The surface covered on YsnE, a putative N-acetyltransferase from Eubacteriales, takes in one face of a helix, parts of several strands and the neighbouring loops. Lysines and glutamates lie among exposed leucines, isoleucines and a valine, so a partner meets charged and hydrophobic groups side by side. The binder is an antibody Fv.

Target sequence, possibly one domain of the protein: MNYIVKRTTSEDVDFKFLEKQLDEELFQIYGEMQNNYSSHNTVRDLKTIIIYDDKKPIGCGCLKFLDCDLAEVKRVYVSLEYRNRGVAKIIVKEIEKLAIESNIKNIILQTGSRQKAAVNLYESMGYKLTENYGPYVNDNNSICMKKIV

Starting design: VH: EVQLQESGPSLVKPSQTLSLTCSVTGDSVSEDMWSWIRKFPGNKLEYMGYISWEGSTYYHPSLKSRISITRDTSKNQHYLQLSSVTTEDTATYYCANITQGYWGEGTLVTVSA VL: DIVLTQSPATLSVTPGDSVSLSCRASQSIDFLLHWYQQKSHESPRLLIKYIDNLMSGIPSRFSGSGSGTDFTLSINSVETEDFGMYFCQQMYGLPWTFGGGTKLEIK

The two are predicted to dock like this:
């Protein structure tokens, strides 16, 4: 209940700390396949949400603008001990607020084919499965979803 | 409520082009992915292809030389064309939003001399 | 293409029986497996998404399980309205494919 929301950029040192944890977790799940996504997951100067429990960064997510009416949710992560407490939902809601404030109508995202919990979360928030886009075309290990805000 | 309805001829002669229309109400054709699926005699279902919200298409490899899926966003319709049909193309044709599980009623198309 | 093999082809039961329908994929499809019901002269009806997510309006006697390559649709205490065809469908790899179906019929 007492989580603090920070709006910042992907250059924030607390974001980089969380991003490193995310990358380590993805490597454990996908191993060598994670290397195929490293260039797609390299982010700079993106609008970023960080969630804190007091002074501890516990979760994050980014918004990448792709077109005048289209943005992508990237780098959503919640620390293991804070999962299943609604933190991810808070992150995505705050990212959606950023998108709306920026006149973005369409929000897309990609997640891994082994991330059923992520798919369930996004569906519960009104995201629908869509065709793979951009670098994920012809990639069976990617699940792409879209929401109109 | 999203509703889909197929329309077009029920009888097509071999070598002709099968043309079907899907009319969509309750959702916008320009905002989602729309599919064609057919069901052969004997209950075999075959996914034929889609047109995406951006207008890009995917076609089943076995149909790629003969299939075209298009749309008219102002009429809120999407279309299937299948050229050079044979009796093997006799099936019930469905339009669908397969990711959300909405299907049209289906239309039986018989290919016969 | 990813082949989905459903068994048995036909399952004859008495209302009140509990049944399980099998779907096996020719390769891992992770959790991207859906179940449809189709009654005579009707369109397919989506019952379950992503192995075990029951669609709104579907009776709780339907459930799904499995992972990877082996999936099961279970119906606890079959009712007369449940008779018809059942198809599994994968959305892991294009072309998306359907199983050959299981016919659930009255004994």

Every structure here is predicted, and each effect on binding is a computed judgement of the interface, not a measurement. Numbering runs sequentially along each chain and follows no antibody scheme. Binder residues are marked heavy or light, and all others belong to the target. Each candidate is made from the running best, initially the starting design.

The first candidate combines Q to D at heavy position 100 with F to Y at light position 31. The glutamine, in CDR-H3, rests against target K128, while the phenylalanine, in CDR-L1, covers S113 through K116, V119 and I143. When these mutations are introduced, predicted binding declines. The complex has no reliable modelled arrangement, and the effects of the new charge and the added hydroxyl cannot be separated.

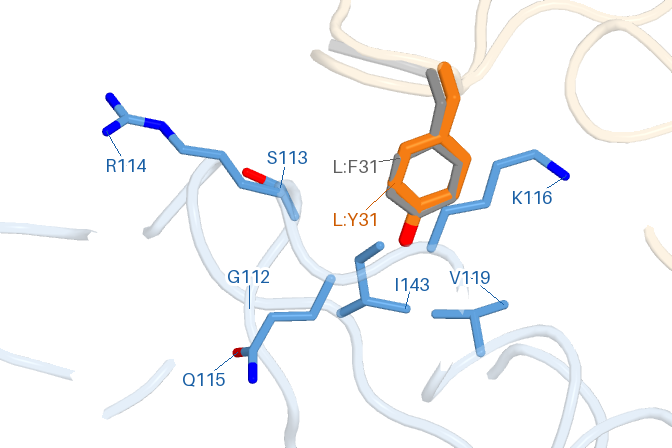
F to Y at light position 31 near S113, V119 and I143, with the old side chain gray, the new one orange and target residues blue. These views use one predicted model apiece and draw its polar contacts as dashes; the description keeps to bonds found in a majority of the models.

Next comes N to D at light position 53, in CDR-L2, where the asparagine hydrogen-bonds to target N120. The prediction marks this as probably a much worse binder. Its contacts are uncertain, but aspartate cannot donate a side-chain hydrogen bond and puts a second negative charge beside light D52, either of which could be costly.

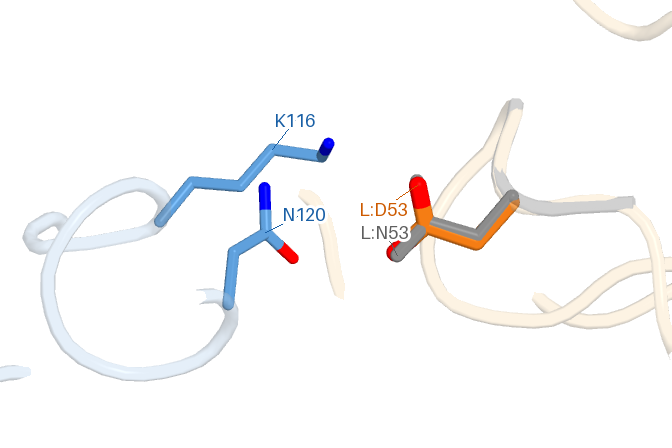
N to D at light position 53, overlaid on the earlier design's pose, with target K116 and N120.

The third candidate carries F to W at light position 31, replacing the ring that spans the target's S113 loop, V119 and I143. Once tryptophan is in the sequence, affinity is expected to be far lower. No dependable placement emerges; the larger double ring may be hard to accommodate here.

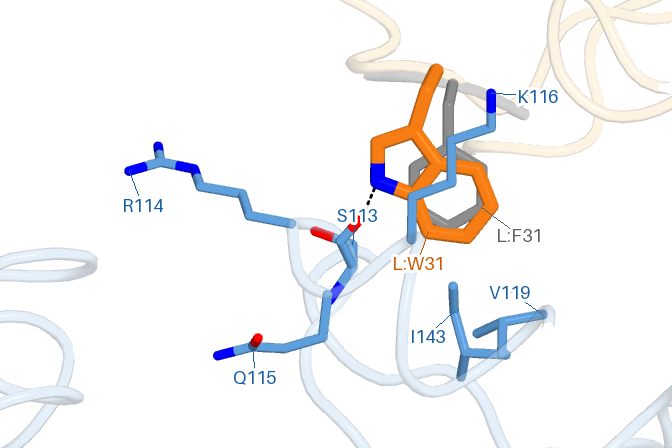
F to W at light position 31, with target S113, K116, V119 and I143.

Y to S at light position 50 changes a CDR-L2 tyrosine that lies against V119 and E123 on the target helix and hydrogen-bonds to the latter. The computed consequence is greatly weakened binding. The new geometry is unresolved, though serine is presumably too short to cover the helix as the ring does.

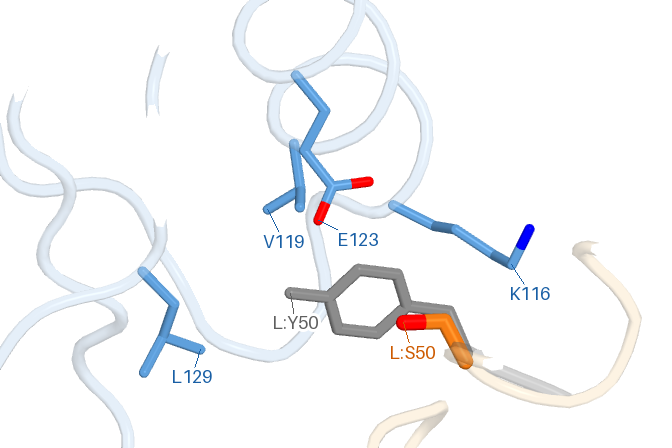
Y to S at light position 50, with target V119 and E123.

The fifth candidate pairs Y to R at that same light position 50 with D to S at heavy position 32, a CDR-H1 aspartate salt-bridged to target K128. It would seem that the pair leaves predicted affinity far lower. Arginine might in principle pair with E123, but there is no trustworthy structure to show it. Losing the ring, the salt bridge or both could account for the decline.

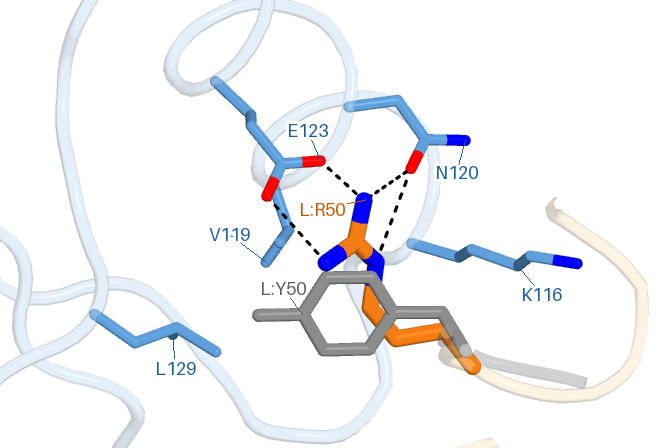
Y to R at light position 50, with target V119, N120 and E123.

E to K at heavy position 54 reverses the charge of a CDR-H2 glutamate lying close to target E131. When this mutation enters the running best, still the starting design, modelled binding improves greatly, and it is carried forward. The lysine makes no lasting target contact, but nearby heavy S56 gains a hydrogen bond to E131. The likely benefit is relief of repulsion between two carboxylates, showing how a mutation can help without forming a bond of its own.

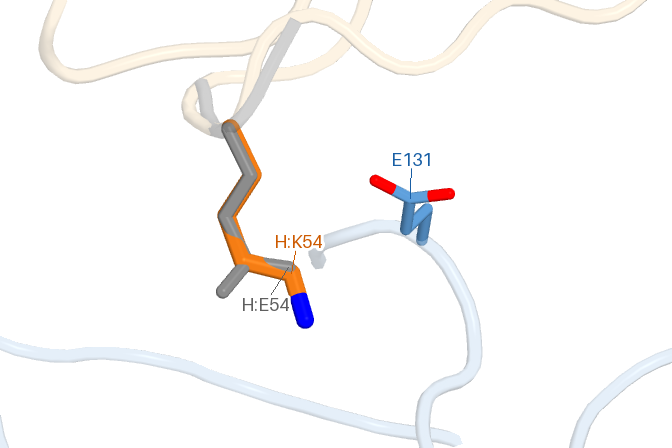
E to K at heavy position 54, with target E131.

The seventh candidate has E to H at heavy position 31, in CDR-H1. The glutamate forms a salt bridge with target K105, makes a backbone hydrogen bond to K146 and leans on I148. By computation this is probably a neutral change, and the running best keeps its glutamate. Histidine retains the backbone bond and the I148 contact while giving up the salt bridge, which suggests that this charge pair contributes little.

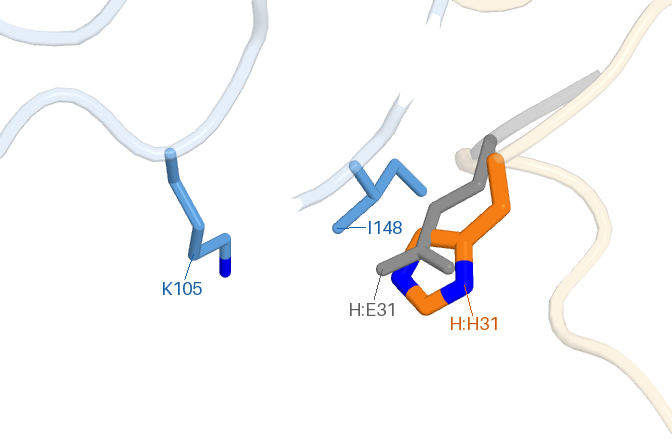
E to H at heavy position 31, with target K105 and I148.

S to K at heavy position 52 comes together with G to N at light position 93. The CDR-H2 serine sits against target E131 and hydrogen-bonds to it, while the CDR-L3 glycine only grazes N140. Once both are in the sequence, predicted affinity is much lower. The binder cannot be placed with confidence. Lysine may be too long for the serine's space despite its complementary charge, or the light-chain loop may need glycine's flexibility.

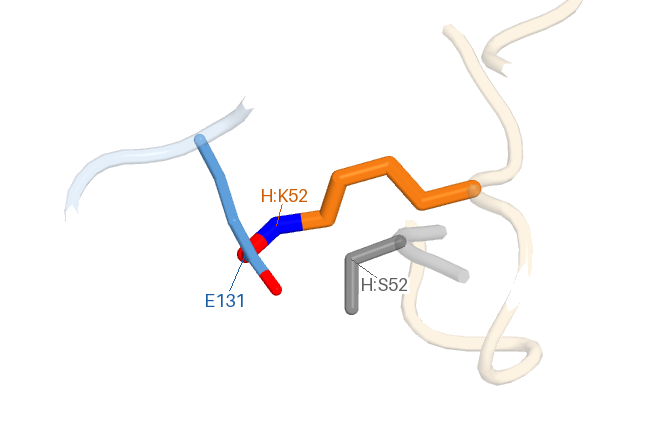
S to K at heavy position 52, with target E131.

The ninth candidate joins T to S at heavy position 99 with F to L at light position 31. The CDR-H3 threonine touches target L129, and the phenylalanine still spans S113 through K116, V119 and I143. The predicted consequence is strengthened binding, and both mutations join the running best. Serine keeps the L129 contact. Leucine touches S113, R114 and K116, and its backbone now hydrogen-bonds to that of S113. Light D30 gains a salt bridge with R114 and light L32 reaches S113, although light Y50 loses its hydrogen bond to E123. A smaller side chain plausibly lets CDR-L1 settle closer to the target loop, but neither mutation is tested alone.

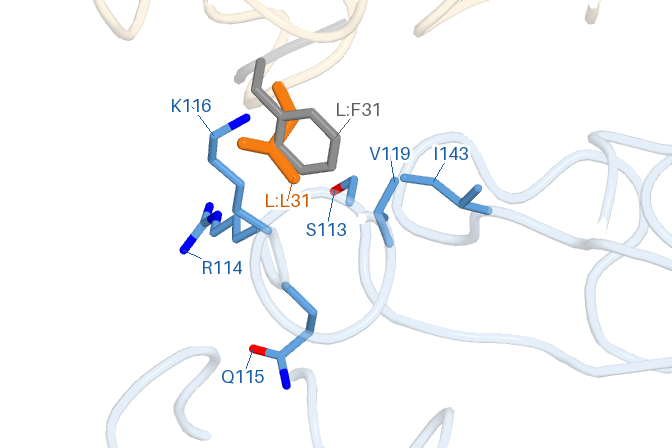
F to L at light position 31, with target S113, R114 and K116.

Next are S to I at heavy position 99 and D to S at light position 30. The serine meets target L129; the aspartate hydrogen-bonds to S113 and pairs with R114. It would seem from the prediction that these mutations leave affinity far lower. No clear arrangement is found. Losing the charge opposite R114 is a reasonable explanation, as is crowding by isoleucine near L129.

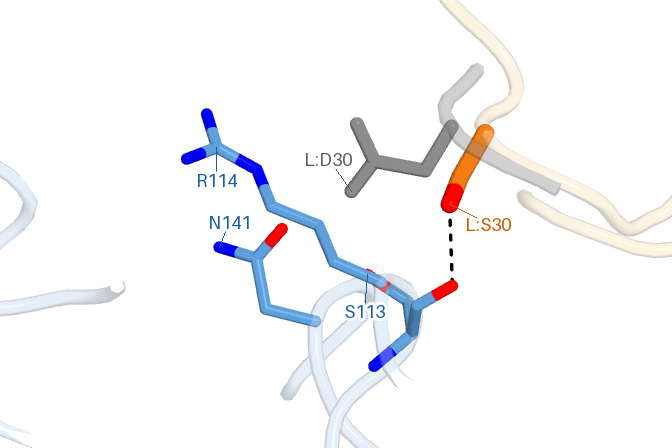
D to S at light position 30, with target S113, R114 and N141.

L to Y at light position 31 replaces the leucine that touches target S113, R114 and K116 and shares a backbone hydrogen bond with S113. When tyrosine is introduced into the running best, computed binding declines. The ring reaches Q115, V119 and I143, and hydrogen bonds appear from light Y50 to E123 and heavy W53 to T130. However, the backbone bond to S113 disappears, as does the contact of heavy W53 with N106. A close backbone fit appears to matter more here than broad coverage.

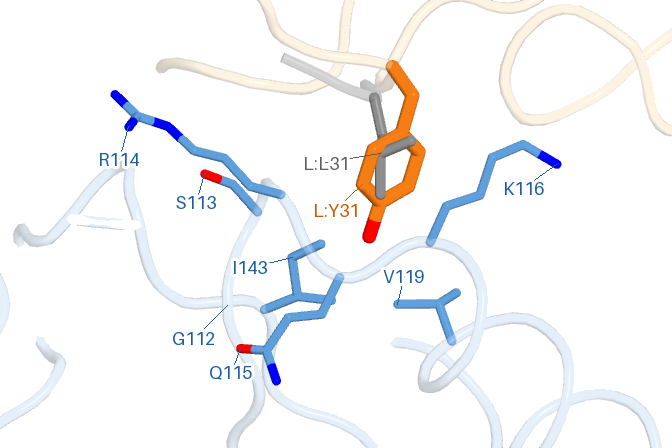
L to Y at light position 31, with target S113, Q115, V119 and I143.

The twelfth candidate alters CDR-H2 with K to L at heavy position 54 and S to Y at heavy position 56. In the running best, these residues merely brush target L70 and E131, respectively. The modelled verdict is probably a worse binder. Neither replacement holds a steady contact, so the contacts explain little. The lysine's charge may help at a distance, or small and polar groups may better suit the surroundings of E131.

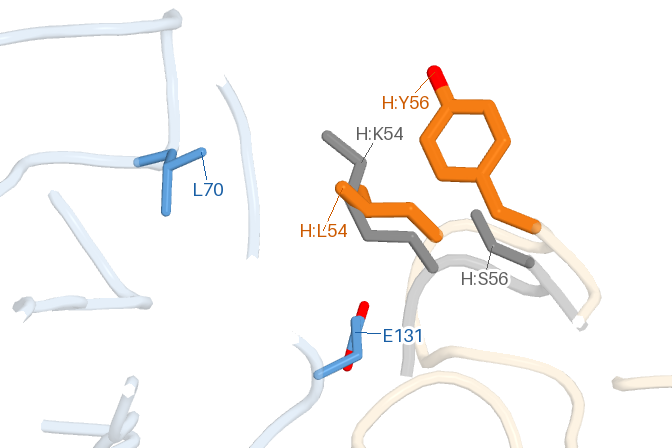
K to L at heavy position 54 and S to Y at heavy position 56, with target L70 and E131.

L to I at light position 31 is accompanied by M to L at light position 91. The old leucine lies along the target's S113 loop, and the CDR-L3 methionine rests on L129. Once these are in the sequence, affinity is predicted to be higher, and both are carried forward. Isoleucine keeps the backbone bond to S113 and the contacts with R114 and K116 while also reaching V119 and I143. Light L91 scarcely meets L129. Isoleucine may thus combine a close approach with hydrophobic packing, though the gain belongs to the pair.

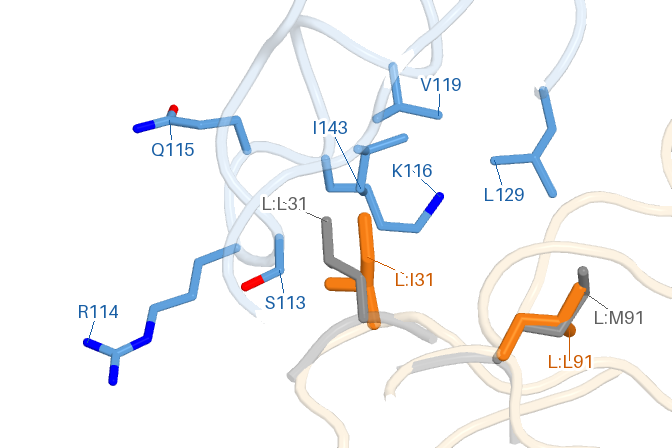
L to I at light position 31 and M to L at light position 91, with target S113, V119, L129 and I143.

W to K at heavy position 53 replaces a CDR-H2 tryptophan that lies across target L70, N106 and K146 and hydrogen-bonds to E131. The expected consequence is severely weakened binding. The new contacts cannot be assigned reliably, but lysine lacks the broad ring that probably anchors this patch.

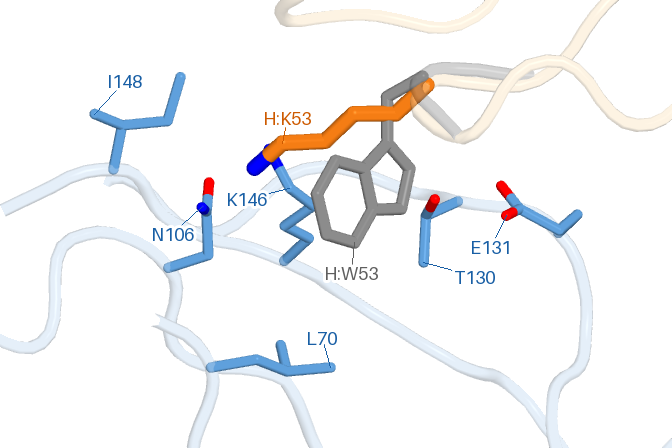
W to K at heavy position 53, overlaid on the earlier design's pose, with target L70, N106, E131 and K146.

The fifteenth candidate, W to E at heavy position 53, puts an acid in place of the same ring against L70, N106 and K146. It would seem that this leaves computed affinity far lower. Glutamate forms a salt bridge with target K146, and heavy S56 gains a hydrogen bond to E131, but the tryptophan's contacts vanish, along with the backbone bond from heavy E31 to K146. Since neither charge substitutes for it, the ring's size and shape are probably what count.

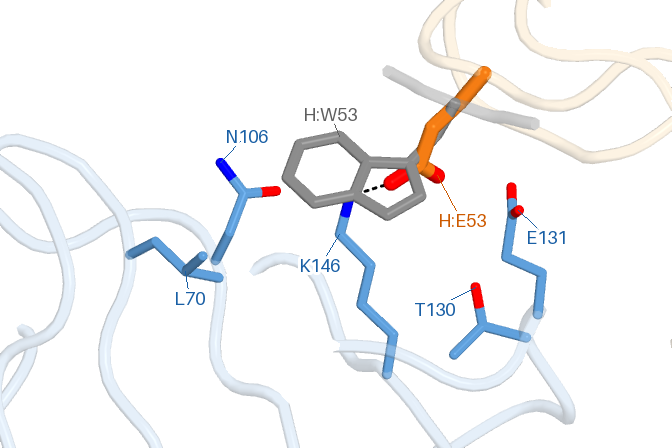
W to E at heavy position 53, with target L70, E131 and K146.

Q to Y at heavy position 100 is combined with I to Q at light position 31. The old glutamine touches target K128; the isoleucine bonds to the S113 backbone and contacts R114, K116, V119 and I143. When both are introduced, predicted binding declines steeply. Tyrosine still meets K128, and heavy S99 gains a hydrogen bond to the L129 backbone. Light Q31 hydrogen-bonds to the S113 backbone but no longer touches R114 or I143, while light N53 loses a bond to K116 and light Y92 its contact with S113. A polar side chain may fit this partly hydrophobic site poorly, although the tyrosine could share responsibility.

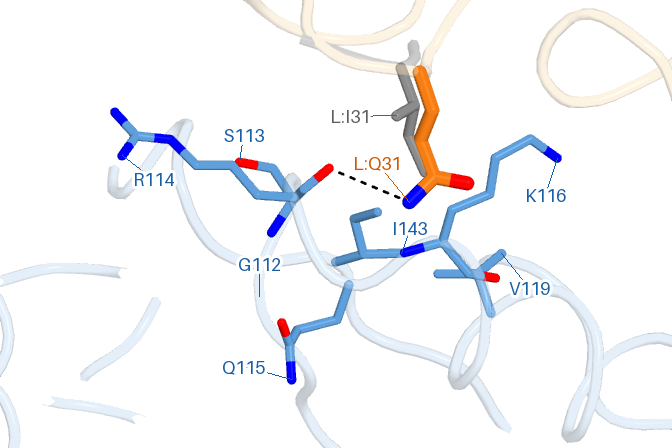
I to Q at light position 31, with target S113, K116, V119 and I143.

The best design overall is the thirteenth candidate, which differs from the start by heavy K54, heavy S99, light I31 and light L91. It is predicted to bind far better than the starting design, with a confidently modelled interface.

Final design: VH: EVQLQESGPSLVKPSQTLSLTCSVTGDSVSEDMWSWIRKFPGNKLEYMGYISWKGSTYYHPSLKSRISITRDTSKNQHYLQLSSVTTEDTATYYCANISQGYWGEGTLVTVSA VL: DIVLTQSPATLSVTPGDSVSLSCRASQSIDILLHWYQQKSHESPRLLIKYIDNLMSGIPSRFSGSGSGTDFTLSINSVETEDFGMYFCQQLYGLPWTFGGGTKLEIK

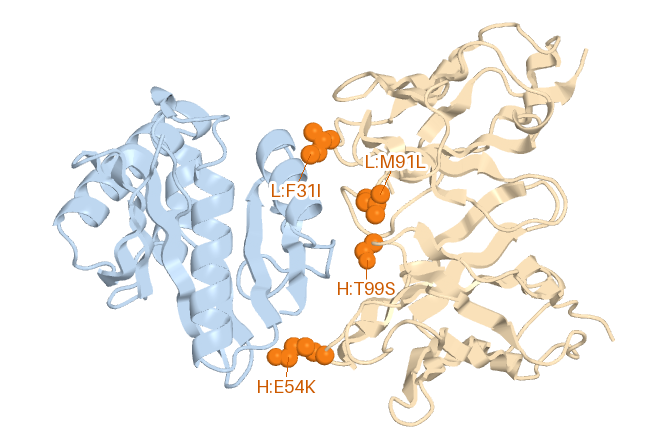
The whole final complex, with the target pale blue, the binder pale orange and side chains that differ from the start as orange spheres.

At the target's S113 loop, the predictions favor a medium-sized aliphatic residue at light position 31, with isoleucine preserving the backbone hydrogen bond while reaching V119 and I143. Aspartate at light position 30 complements R114, and light Y92 engages N140 and N141. Along the helix they favor tyrosine at light position 50 and a neutral amide at light position 53, flanked by the untested salt bridges of light K49 and D52. On the heavy chain they favor tryptophan at position 53 against L70, N106 and K146, a small hydrogen-bonding residue at position 52 facing E131, and lysine over glutamate at position 54. Serine also appears to suit heavy position 99, although the evidence there, as for heavy S52 and light D30 and I31, comes from paired mutations.

The predictions argue against large aromatics, and probably polar side chains, at light position 31, and against acids at heavy position 54 or light position 53. They also disfavor giving up the rings of heavy W53 and light Y50, even where a charged replacement has an opposite charge nearby on the target.